Editing a minibinder against a Salinisphaera FMN reductase

The target was FMN reductase (NADPH) from Salinisphaera.

Target sequence: MLNIVLIAGSPGIPSRVATAADHVAWRLQEQGATTATFDVNAFDPAALLYADTESPAIRQYLARVAEADAIVIATPVYQSSFSGVLKLLLDPIPQNGLRNKIALPIASGGSPNHLLVLDYALTPVLSALGADSILNGVYVTSSELSRTETGYRIGEAIRARLDDAATELHTRLVGVANAATPASTYRGARDAATLIRRAAG

Starting minibinder sequence: MSEELRKAIIEFLKKYNGKPFGMTELMRLKRELKKKFGKNALVIQMPSVEKPGYSVLLAQDLETGEPFVSVSGEEDIKKALEILYR

Co-folded model of the target and the binder:
């Protein structure tokens, strides 16, 4: 079973970049992957800010990162870079902590001029953490998402790019491609008790 | 405490029955669990073995490692435990 960790560097709710990352996560789950999600809401802010190595939450987060086959890293573009919130989540990861993992960066910004944040700001940090398989990533503009009552919805063009990124990530994780047909799109049902329906993209 | 926590998660999830559920909703859940119970929570989603086309949501207390999700059946429970304790 493939284990995917998603790290969202968004401080706010709702989050554009989290919405983009959800689409990737949904596609990977359709292929049988397990996803674990992390953002600052999982932690005591003081533990992150002061690098509290005794924090059980930080230790368990690092254990999940260590066990992951891939890391999906999602960030808004702030000040022409990735967010400080994302940096707080990356800083506890030890030297070489992303070795042998495939990294998929996703960035969201308001200006097309910032599309290179992935290459010039984020990728070097991931490389310094030992990631030697860093996919090209996806840059999402604010106009490619529309606000809904509870969050955001991705547009058709960005959906296609996120689908391609999820497919590339899955193919790389499986290694030599398995001849088996990938699992079909999930079907909904109305039994609510302990299950949560995922919408098809 | 544990039963109150489980009930709160179930009540939260009922708001999204038949609706898309992603990271934004999980961020809201994590904030609520922290506010009401002082819990830092990890949330894991995996495909249901017992109900194709559905995902099972597993919530774990990041401080203790204890699970507090309700799962739909025996095979889903076995799979969730494998994820928690590997």
């Amino acid at each position: 079973m493939l284990n995917i960790v998603l790290i969202a560097g968004s401080p706010g709710i709702p989050s554009r970049v989290a919405t983009a990352a959800d689409h990737v996560a949904w596609r990977l789950q359709e292929q049988g992957a397990t996803t674990a999600t992390f953002d600052v809401n999982a932690f005591d802010p003081a533990a992150l800010l002061y690098a509290d190595t005794e924090s059980p939450a930080i230790r368990q987060y690092l254990a999940r990162v260590a066990e992951a086959d891939a890391i999906v890293i999602a960030t808004p573009v702030y000040q022409s870079s990735f967010s400080g919130v994302l940096k707080l989540l990356l800083d506890p990861i030890p030297q070489n902590g992303l070795r042998n993992k495939i990294a998929l960066p996703i960035a969201s910004g308001g200006s097309p001029n910032h599309l290179l944040v992935l290459d010039y700001a984020l990728t070097p940090v991931l490389s310094a953490l030992g990631a030697d398989s860093i996919l090209n990533g996806v840059y999402v503009t604010s106009s490619e998402l529309s606000r809904t009552e509870t969050g955001y919805r991705i547009g058709e063009a960005i959906r296609a790019r996120l689908d391609d990124a999820a497919t590339e990530l899955h193919t790389r994780l499986v290694g030599v491609a398995n001849a088996a047909t990938p699992a079909s799109t999930y079907r909904g049902a109305r039994d609510a008790a302990t299950l949560i329906r995922r919408a098809a993209g | 405490m544990s039963e109150e926590l489980r009930k709160a998660i179930i009540e939260f999830l009922k708001k999204y029955n038949g609706k898309p559920f992603g990271m934004t909703e999980l961020m809201r859940l994590k904030r609520e669990l922290k506010k009401k119970f002082g819990k830092n929570a990890l949330v894991i989603q995996m495909p249901s073995v017992e109900k194709p086309g559905y995902s099972v949501l597993l919530a774990q207390d990041l401080e203790t490692g204890e699970p507090f999700v309700s799962v739909s059946g025996e095979e889903d429970i076995k799979k969730a435990l494998e994820i928690l304790y590997r």

All structures and outcomes here were computed rather than measured, so they are plausible but untested predictions.

1. Mutant G65D was a far better predicted binder than the starting design and became the incumbent, the design on which further edits were made. The start had no reliable placement on the target, whereas the mutant did. The new aspartate, in the binder's third strand, made no consistent target contact, so contacts did not explain the gain. Replacing a flexible glycine may have steadied the strand.

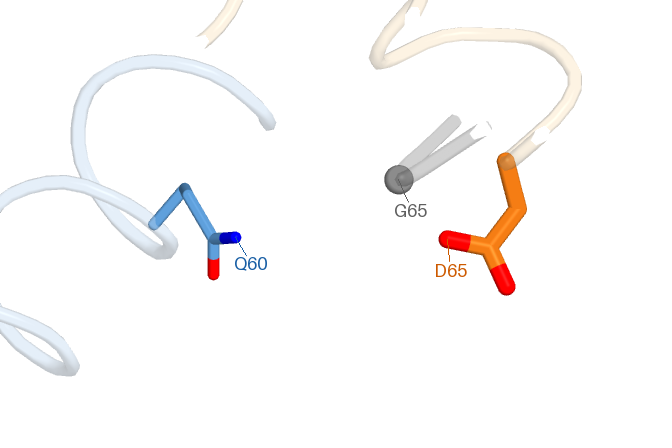
G65D near target Q60, with the old side chain in gray, the new one in orange and target residues in blue. These views use one predicted model apiece and draw its polar contacts as dashes; the text goes by what most predictions agree on, which may be fewer bonds.

2. With E50W/L84S, the modelled interface deteriorated sharply. Binder E50, in a loop, had made no lasting contact, and L84 in the third helix had only grazed target R64, yet the mutant could not be placed with confidence. An exposed tryptophan or the loss of a leucine supporting the helix could have been responsible.

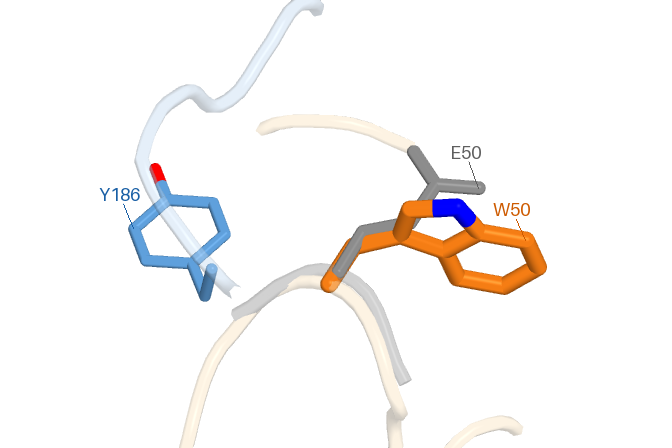
E50W overlaid on the incumbent's pose, with target Y186.

3. F21L/T24S gave a much poorer predicted binder. Binder T24, in the second helix, had rested against target P14, while loop residue F21 had no regular partner. Both edits made side chains smaller, but the mutant had no dependable pose, and their effects could not be separated.

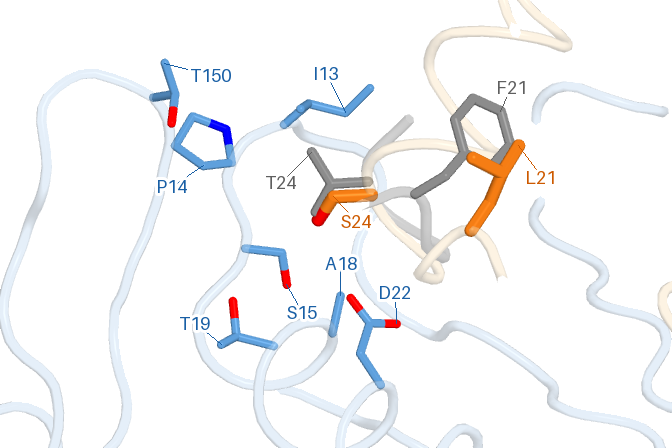
T24S and F21L, with target residues including I13, P14, A18 and D22.

4. K30Q/K51N/S55R improved the modelled interface and was carried forward. In the binder's second strand, S55 had hydrogen-bonded to target Q29. Arginine kept that bond, lay against target W26 and formed a salt bridge with target D22, though it also approached the like charge of target R198. In the second helix, K30Q gave up a salt bridge to target D39 and hydrogen bonds to target T37, while binder N51 just brushed target L195. Arginine's reach may have outweighed the losses, but the pose shifted and the edits came together.

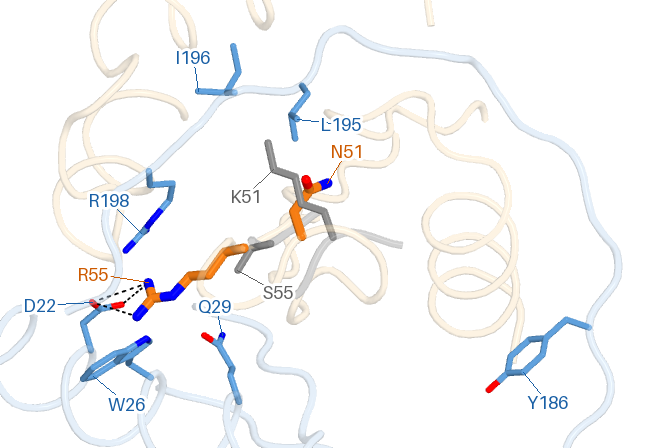
S55R and K51N, with target residues including D22, W26, Q29, L195 and R198.

5. L29I/R31Y was a far better predicted binder and took over as the incumbent. Both positions lay in the binder's second helix, where residue 29 had no stable target contact before or after. Y31 retained the arginine's packing against target I13 and its hydrogen bond to target N41, and added packing against target D39 and N41 and a bond to D39. A ring tipped with a hydroxyl plausibly suited this partly nonpolar, partly polar patch, although neither edit was tested alone. The pose also moved, bringing binder P20 against target W26 and the backbone of binder F21 into a hydrogen bond with target Q29.

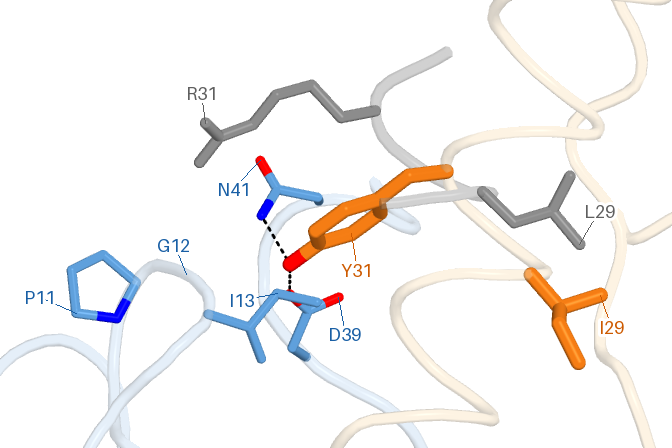
R31Y and L29I, with target P11, G12, I13, D39 and N41.

6. Under T24S/R28E, the modelled interface deteriorated greatly, leaving no trustworthy pose. Both original residues, in the binder's second helix, had leaned on target I13, and T24 had also hydrogen-bonded to target D22. Reversing a charge on a helix so near that aspartate may have been unfavorable.

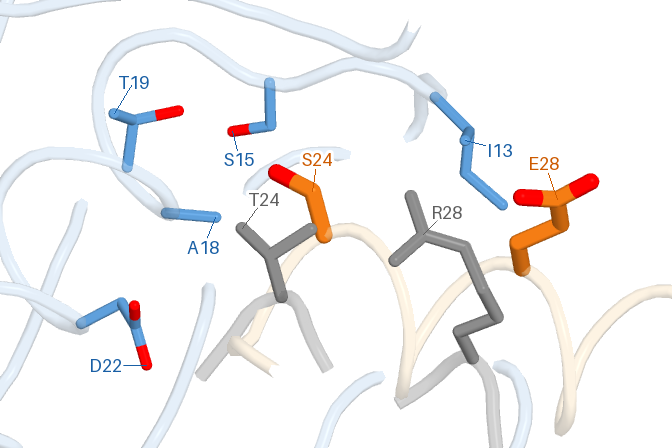
T24S and R28E, with target I13, S15, A18, T19 and D22.

7. Mutant K79Q/L81V/Y85Q was a much poorer predicted binder, with no settled position on the target. In the binder's third helix, K79 had lain against target M1, L81 against target A192 and L195, and Y85 against target R190 and L195, with a hydrogen bond to R190. The replacements all offered less nonpolar surface, which probably loosened this packing.

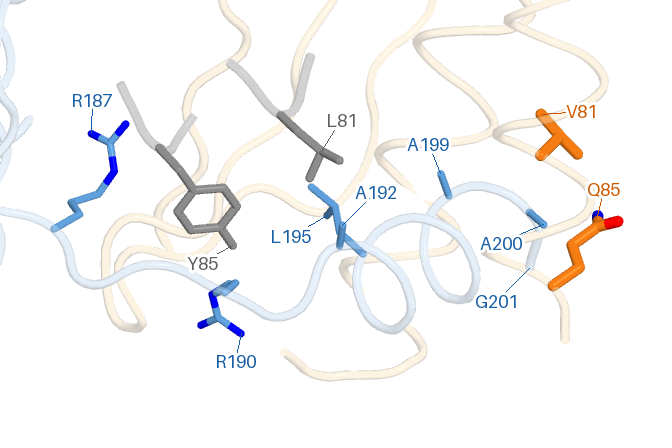
Y85Q and L81V overlaid on the incumbent's pose, with target residues including R190, A192 and L195.

8. T24S/Q60T made the modelled interface deteriorate markedly. Binder S24 preserved the hydrogen bonds to target D22 but packed against target A18 instead of I13. In the second strand, binder Q60 had hydrogen-bonded to target R64, whereas the shorter threonine only skimmed the target's own Q60. Binder L26 also lost its contact with target A36. These losses may have outweighed the few gains elsewhere in this sequence background.

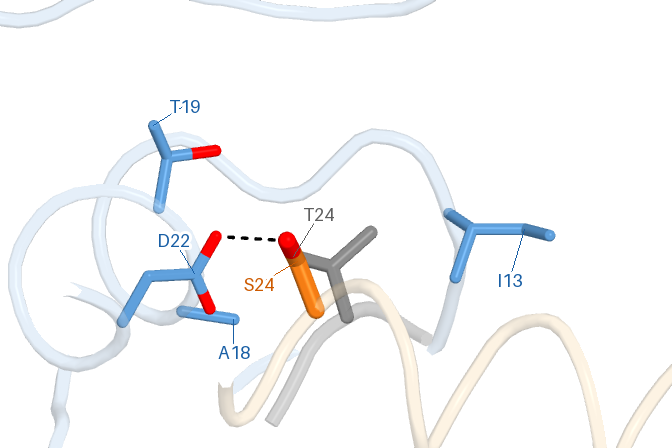
T24S, with target I13, A18, T19 and D22.

9. I10Y/G22M/I44H produced a far poorer predicted binder that could not be reliably placed. The original contacts had all been light: binder I10 with target R198, binder I44 with target T35, A36 and R64, and binder G22 with the target helix from D22 to Q29. That loop glycine may have allowed a close approach that methionine blocked, though the other edits could also have contributed.

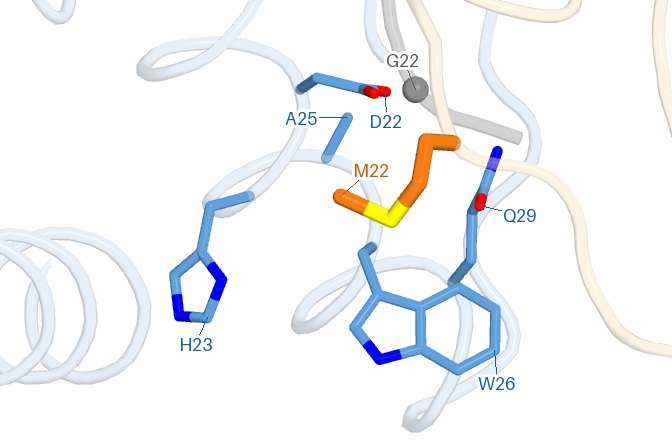
G22M, with target D22, H23, A25, W26 and Q29.

10. With K34S/Q60S, the modelled interface deteriorated severely and the pose became uncertain. Binder K34, in the second helix, had hydrogen-bonded to the backbone of target N41, and binder Q60 to target R64. Serine can form hydrogen bonds too, but was probably too short to span these gaps.

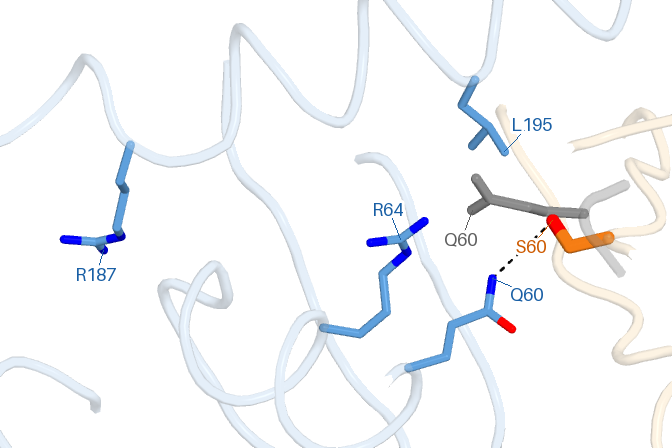
Binder edit Q60S, with target Q60, R64, R187 and L195.

11. The reversion R55S was a much poorer predicted binder. In the incumbent, binder R55 no longer formed its earlier salt bridge but still packed against target Q29. Serine held no persistent contact, the pose shifted, and packing against target I13, A36 and R198 was lost elsewhere. This single edit showed that the arginine mattered, perhaps because its long side chain helped set the binder's orientation.

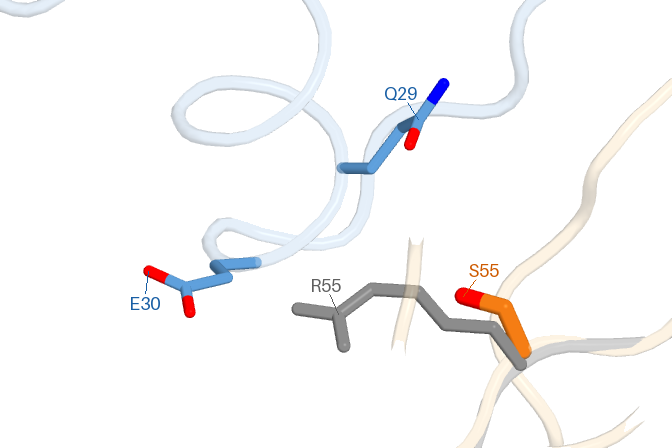
R55S, with target Q29 and E30.

12. Q45L/Q60H/D65L/Y85D caused a large deterioration of the modelled interface, and no convincing pose remained. In the binder's first strand, Q45 had hydrogen-bonded to target Q29 and T35 and paired its backbone with that of T35. Binder Q60, D65 and Y85 had bonded to target R64, Q60 and R190, respectively. Leucine side chains cannot form such bonds, a likely cost, but no single edit could be blamed.

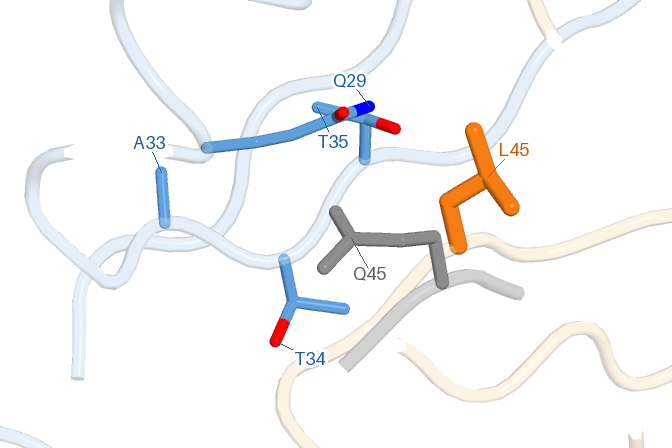
Q45L, with target Q29, A33, T34 and T35.

13. G22M/I83Y was a far poorer predicted binder and lacked a clear placement. Binder I83, in the third helix, had nestled against target T34 while its backbone bonded to target R64. Tyrosine may have been too bulky there. However, G22M had also been part of mutant 9, so crowding at the loop glycine was an equally reasonable explanation.

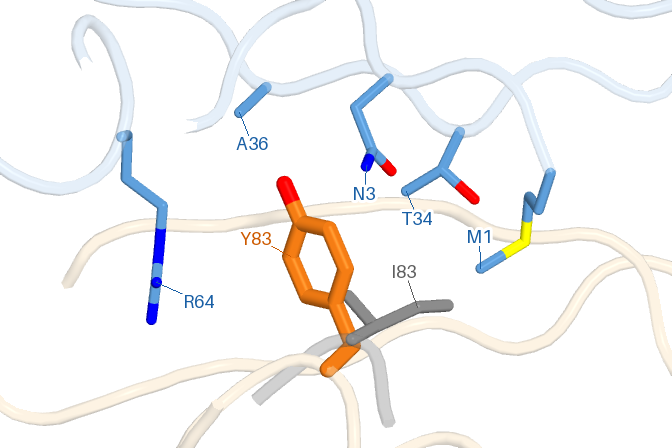
I83Y, with target M1, N3, T34, A36 and R64.

14. For L42H/L84A/Y85S, the modelled interface deteriorated substantially. In the binder's first strand, L42 had packed against target A36, F38 and R64. Histidine kept the latter two and bonded to target Q60, but lost A36. Binder A84 retained only a glancing contact with target R64, and binder S85 lost the tyrosine's hold on target R190 and L195. The new contacts apparently did not repay the lost packing.

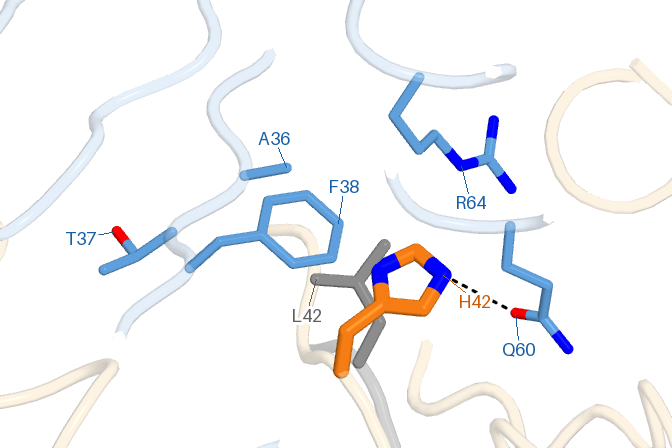
L42H, with target A36, T37, F38, Q60 and R64.

15. V71S proved a much poorer predicted binder. This binder loop valine had only brushed target A199, and serine had no regular contact, a difference too small to explain the result. The pose moved, however, separating binder R6 from target R198 and binder T24 from target I13. Valine may have supported the binder's own shape.

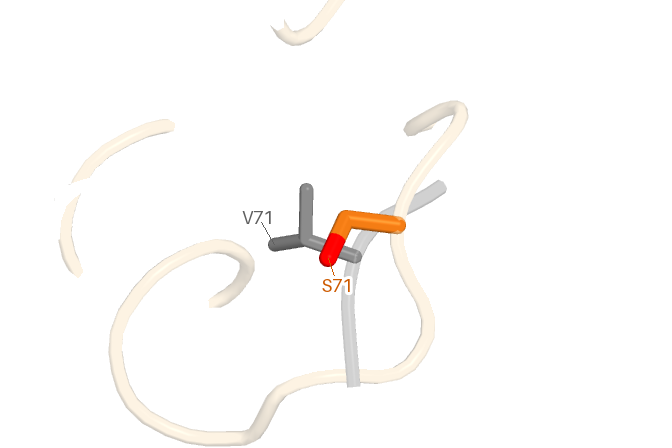
V71S, with no target residue near enough to be drawn.

16. F21L/T24S/A41L/Q60T was a better predicted binder and became the incumbent. Binder L21 kept the backbone bond to target Q29, and binder S24 kept its bonds to target D22 while trading target I13 for A18. Binder T60 lost the bond to target R64, and position 41, in the first strand, still had no steady partner. Elsewhere, binder M23 gained packing against target I7, and binder E25 a hydrogen bond to target W26. Three of these edits had fared badly in mutants 3 and 8. The new one, A41L, might have adjusted the binder's internal packing, but only the combination could be credited.

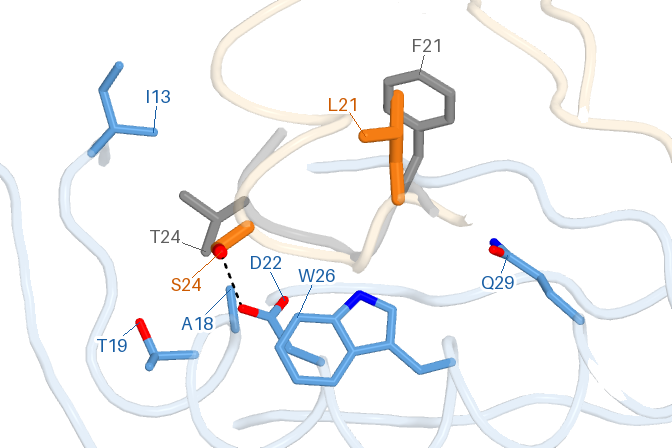
T24S and F21L, with target I13, A18, T19, D22, W26 and Q29.

17. With M23F/N40F/G53L/V69D, the modelled interface deteriorated steeply, leaving no credible pose. Binder M23, in the second helix, had filled a largely nonpolar pocket formed by target L6, I7, A8, A18, A21, T37 and A74. A rigid ring may not have fitted where flexible methionine did. Binder N40 had bonded to the backbone of target A42, which a phenylalanine side chain cannot do. Binder G53 and V69 had no lasting target contacts, but their edits could have disturbed the fold.

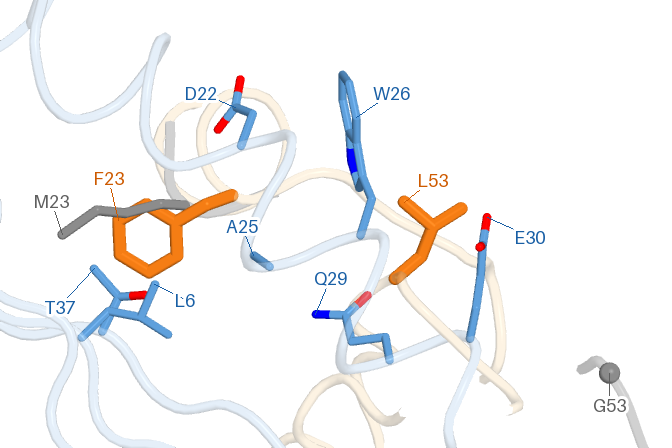
M23F and G53L overlaid on the incumbent's pose, with target residues including L6, D22, W26 and T37.

18. Mutant V43I/Q45R/R86K was a far poorer predicted binder whose placement was unresolved. Binder V43 had lightly touched the target strand from T35 to T37, and binder Q45 had bonded to target Q29 and the backbone of T35. Larger side chains may have crowded this strand pairing. At the binder's end, R86 had bonded to target N3 and packed against target E67; lysine kept the charge but not arginine's hydrogen-bonding geometry.

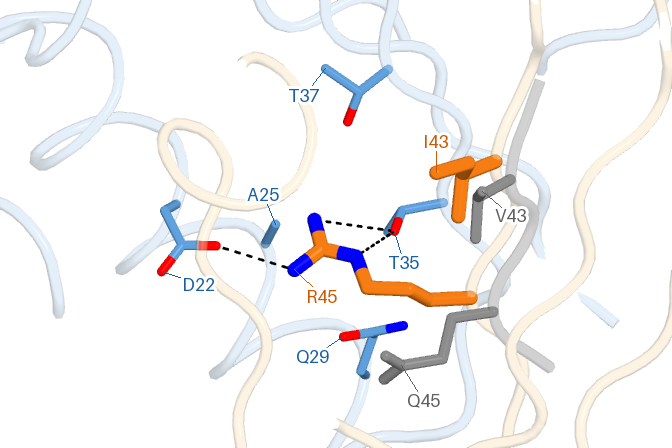
Q45R and V43I, with target D22, A25, Q29, T35 and T37.

The best design overall was mutant 16, a far better predicted binder than the start, with a confidently modelled interface. It carried F21L/T24S/L29I/K30Q/R31Y/A41L/K51N/S55R/Q60T/G65D.

Final sequence: MSEELRKAIIEFLKKYNGKPLGMSELMRIQYELKKKFGKNLLVIQMPSVENPGYRVLLATDLETDEPFVSVSGEEDIKKALEILYR

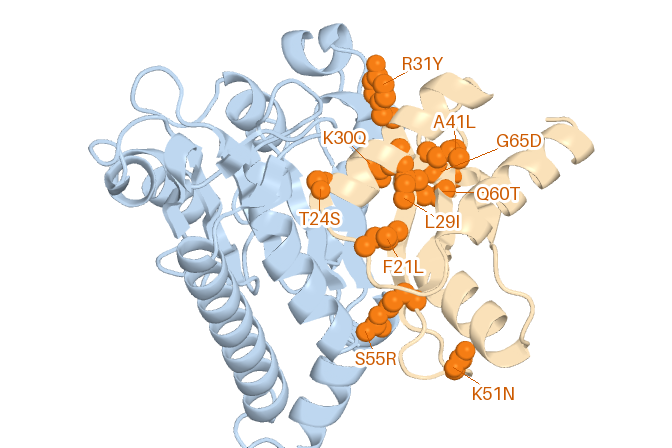
The whole final complex, with the target in pale blue, the binder in pale orange and side chains that differ from the start as orange spheres.

Against this target, the predictions favored a second helix that combined packing with hydrogen bonds. It placed a flexible, nonpolar M23 in the pocket around target A8 and A21, a small hydroxyl side chain at position 24 beside target D22, an aromatic Y31 over target I13 and N41, and a long K34 within reach of target N41. In the binder's strands, they favored a nonpolar L42 against target A36 and F38, a neutral, polar Q45 linking target Q29 and T35, and a long R55 against target Q29. Binder D65, the only edit to help on its own, ended up bonded to target Q60. Near the binder's end, I83 supplied packing against target T34, and R86 a hydrogen bond to target N3.

The predictions disfavored serine at binder positions 55 and 71, each tested alone. With less certainty, because the edits came in groups, they disfavored added bulk at binder G22, M23 and I83, replacement of Q45, and loss of the ring at Y85. They also favored judging edits in context, since T24S/Q60T was harmful as a pair yet belonged to the best design when joined by F21L/A41L.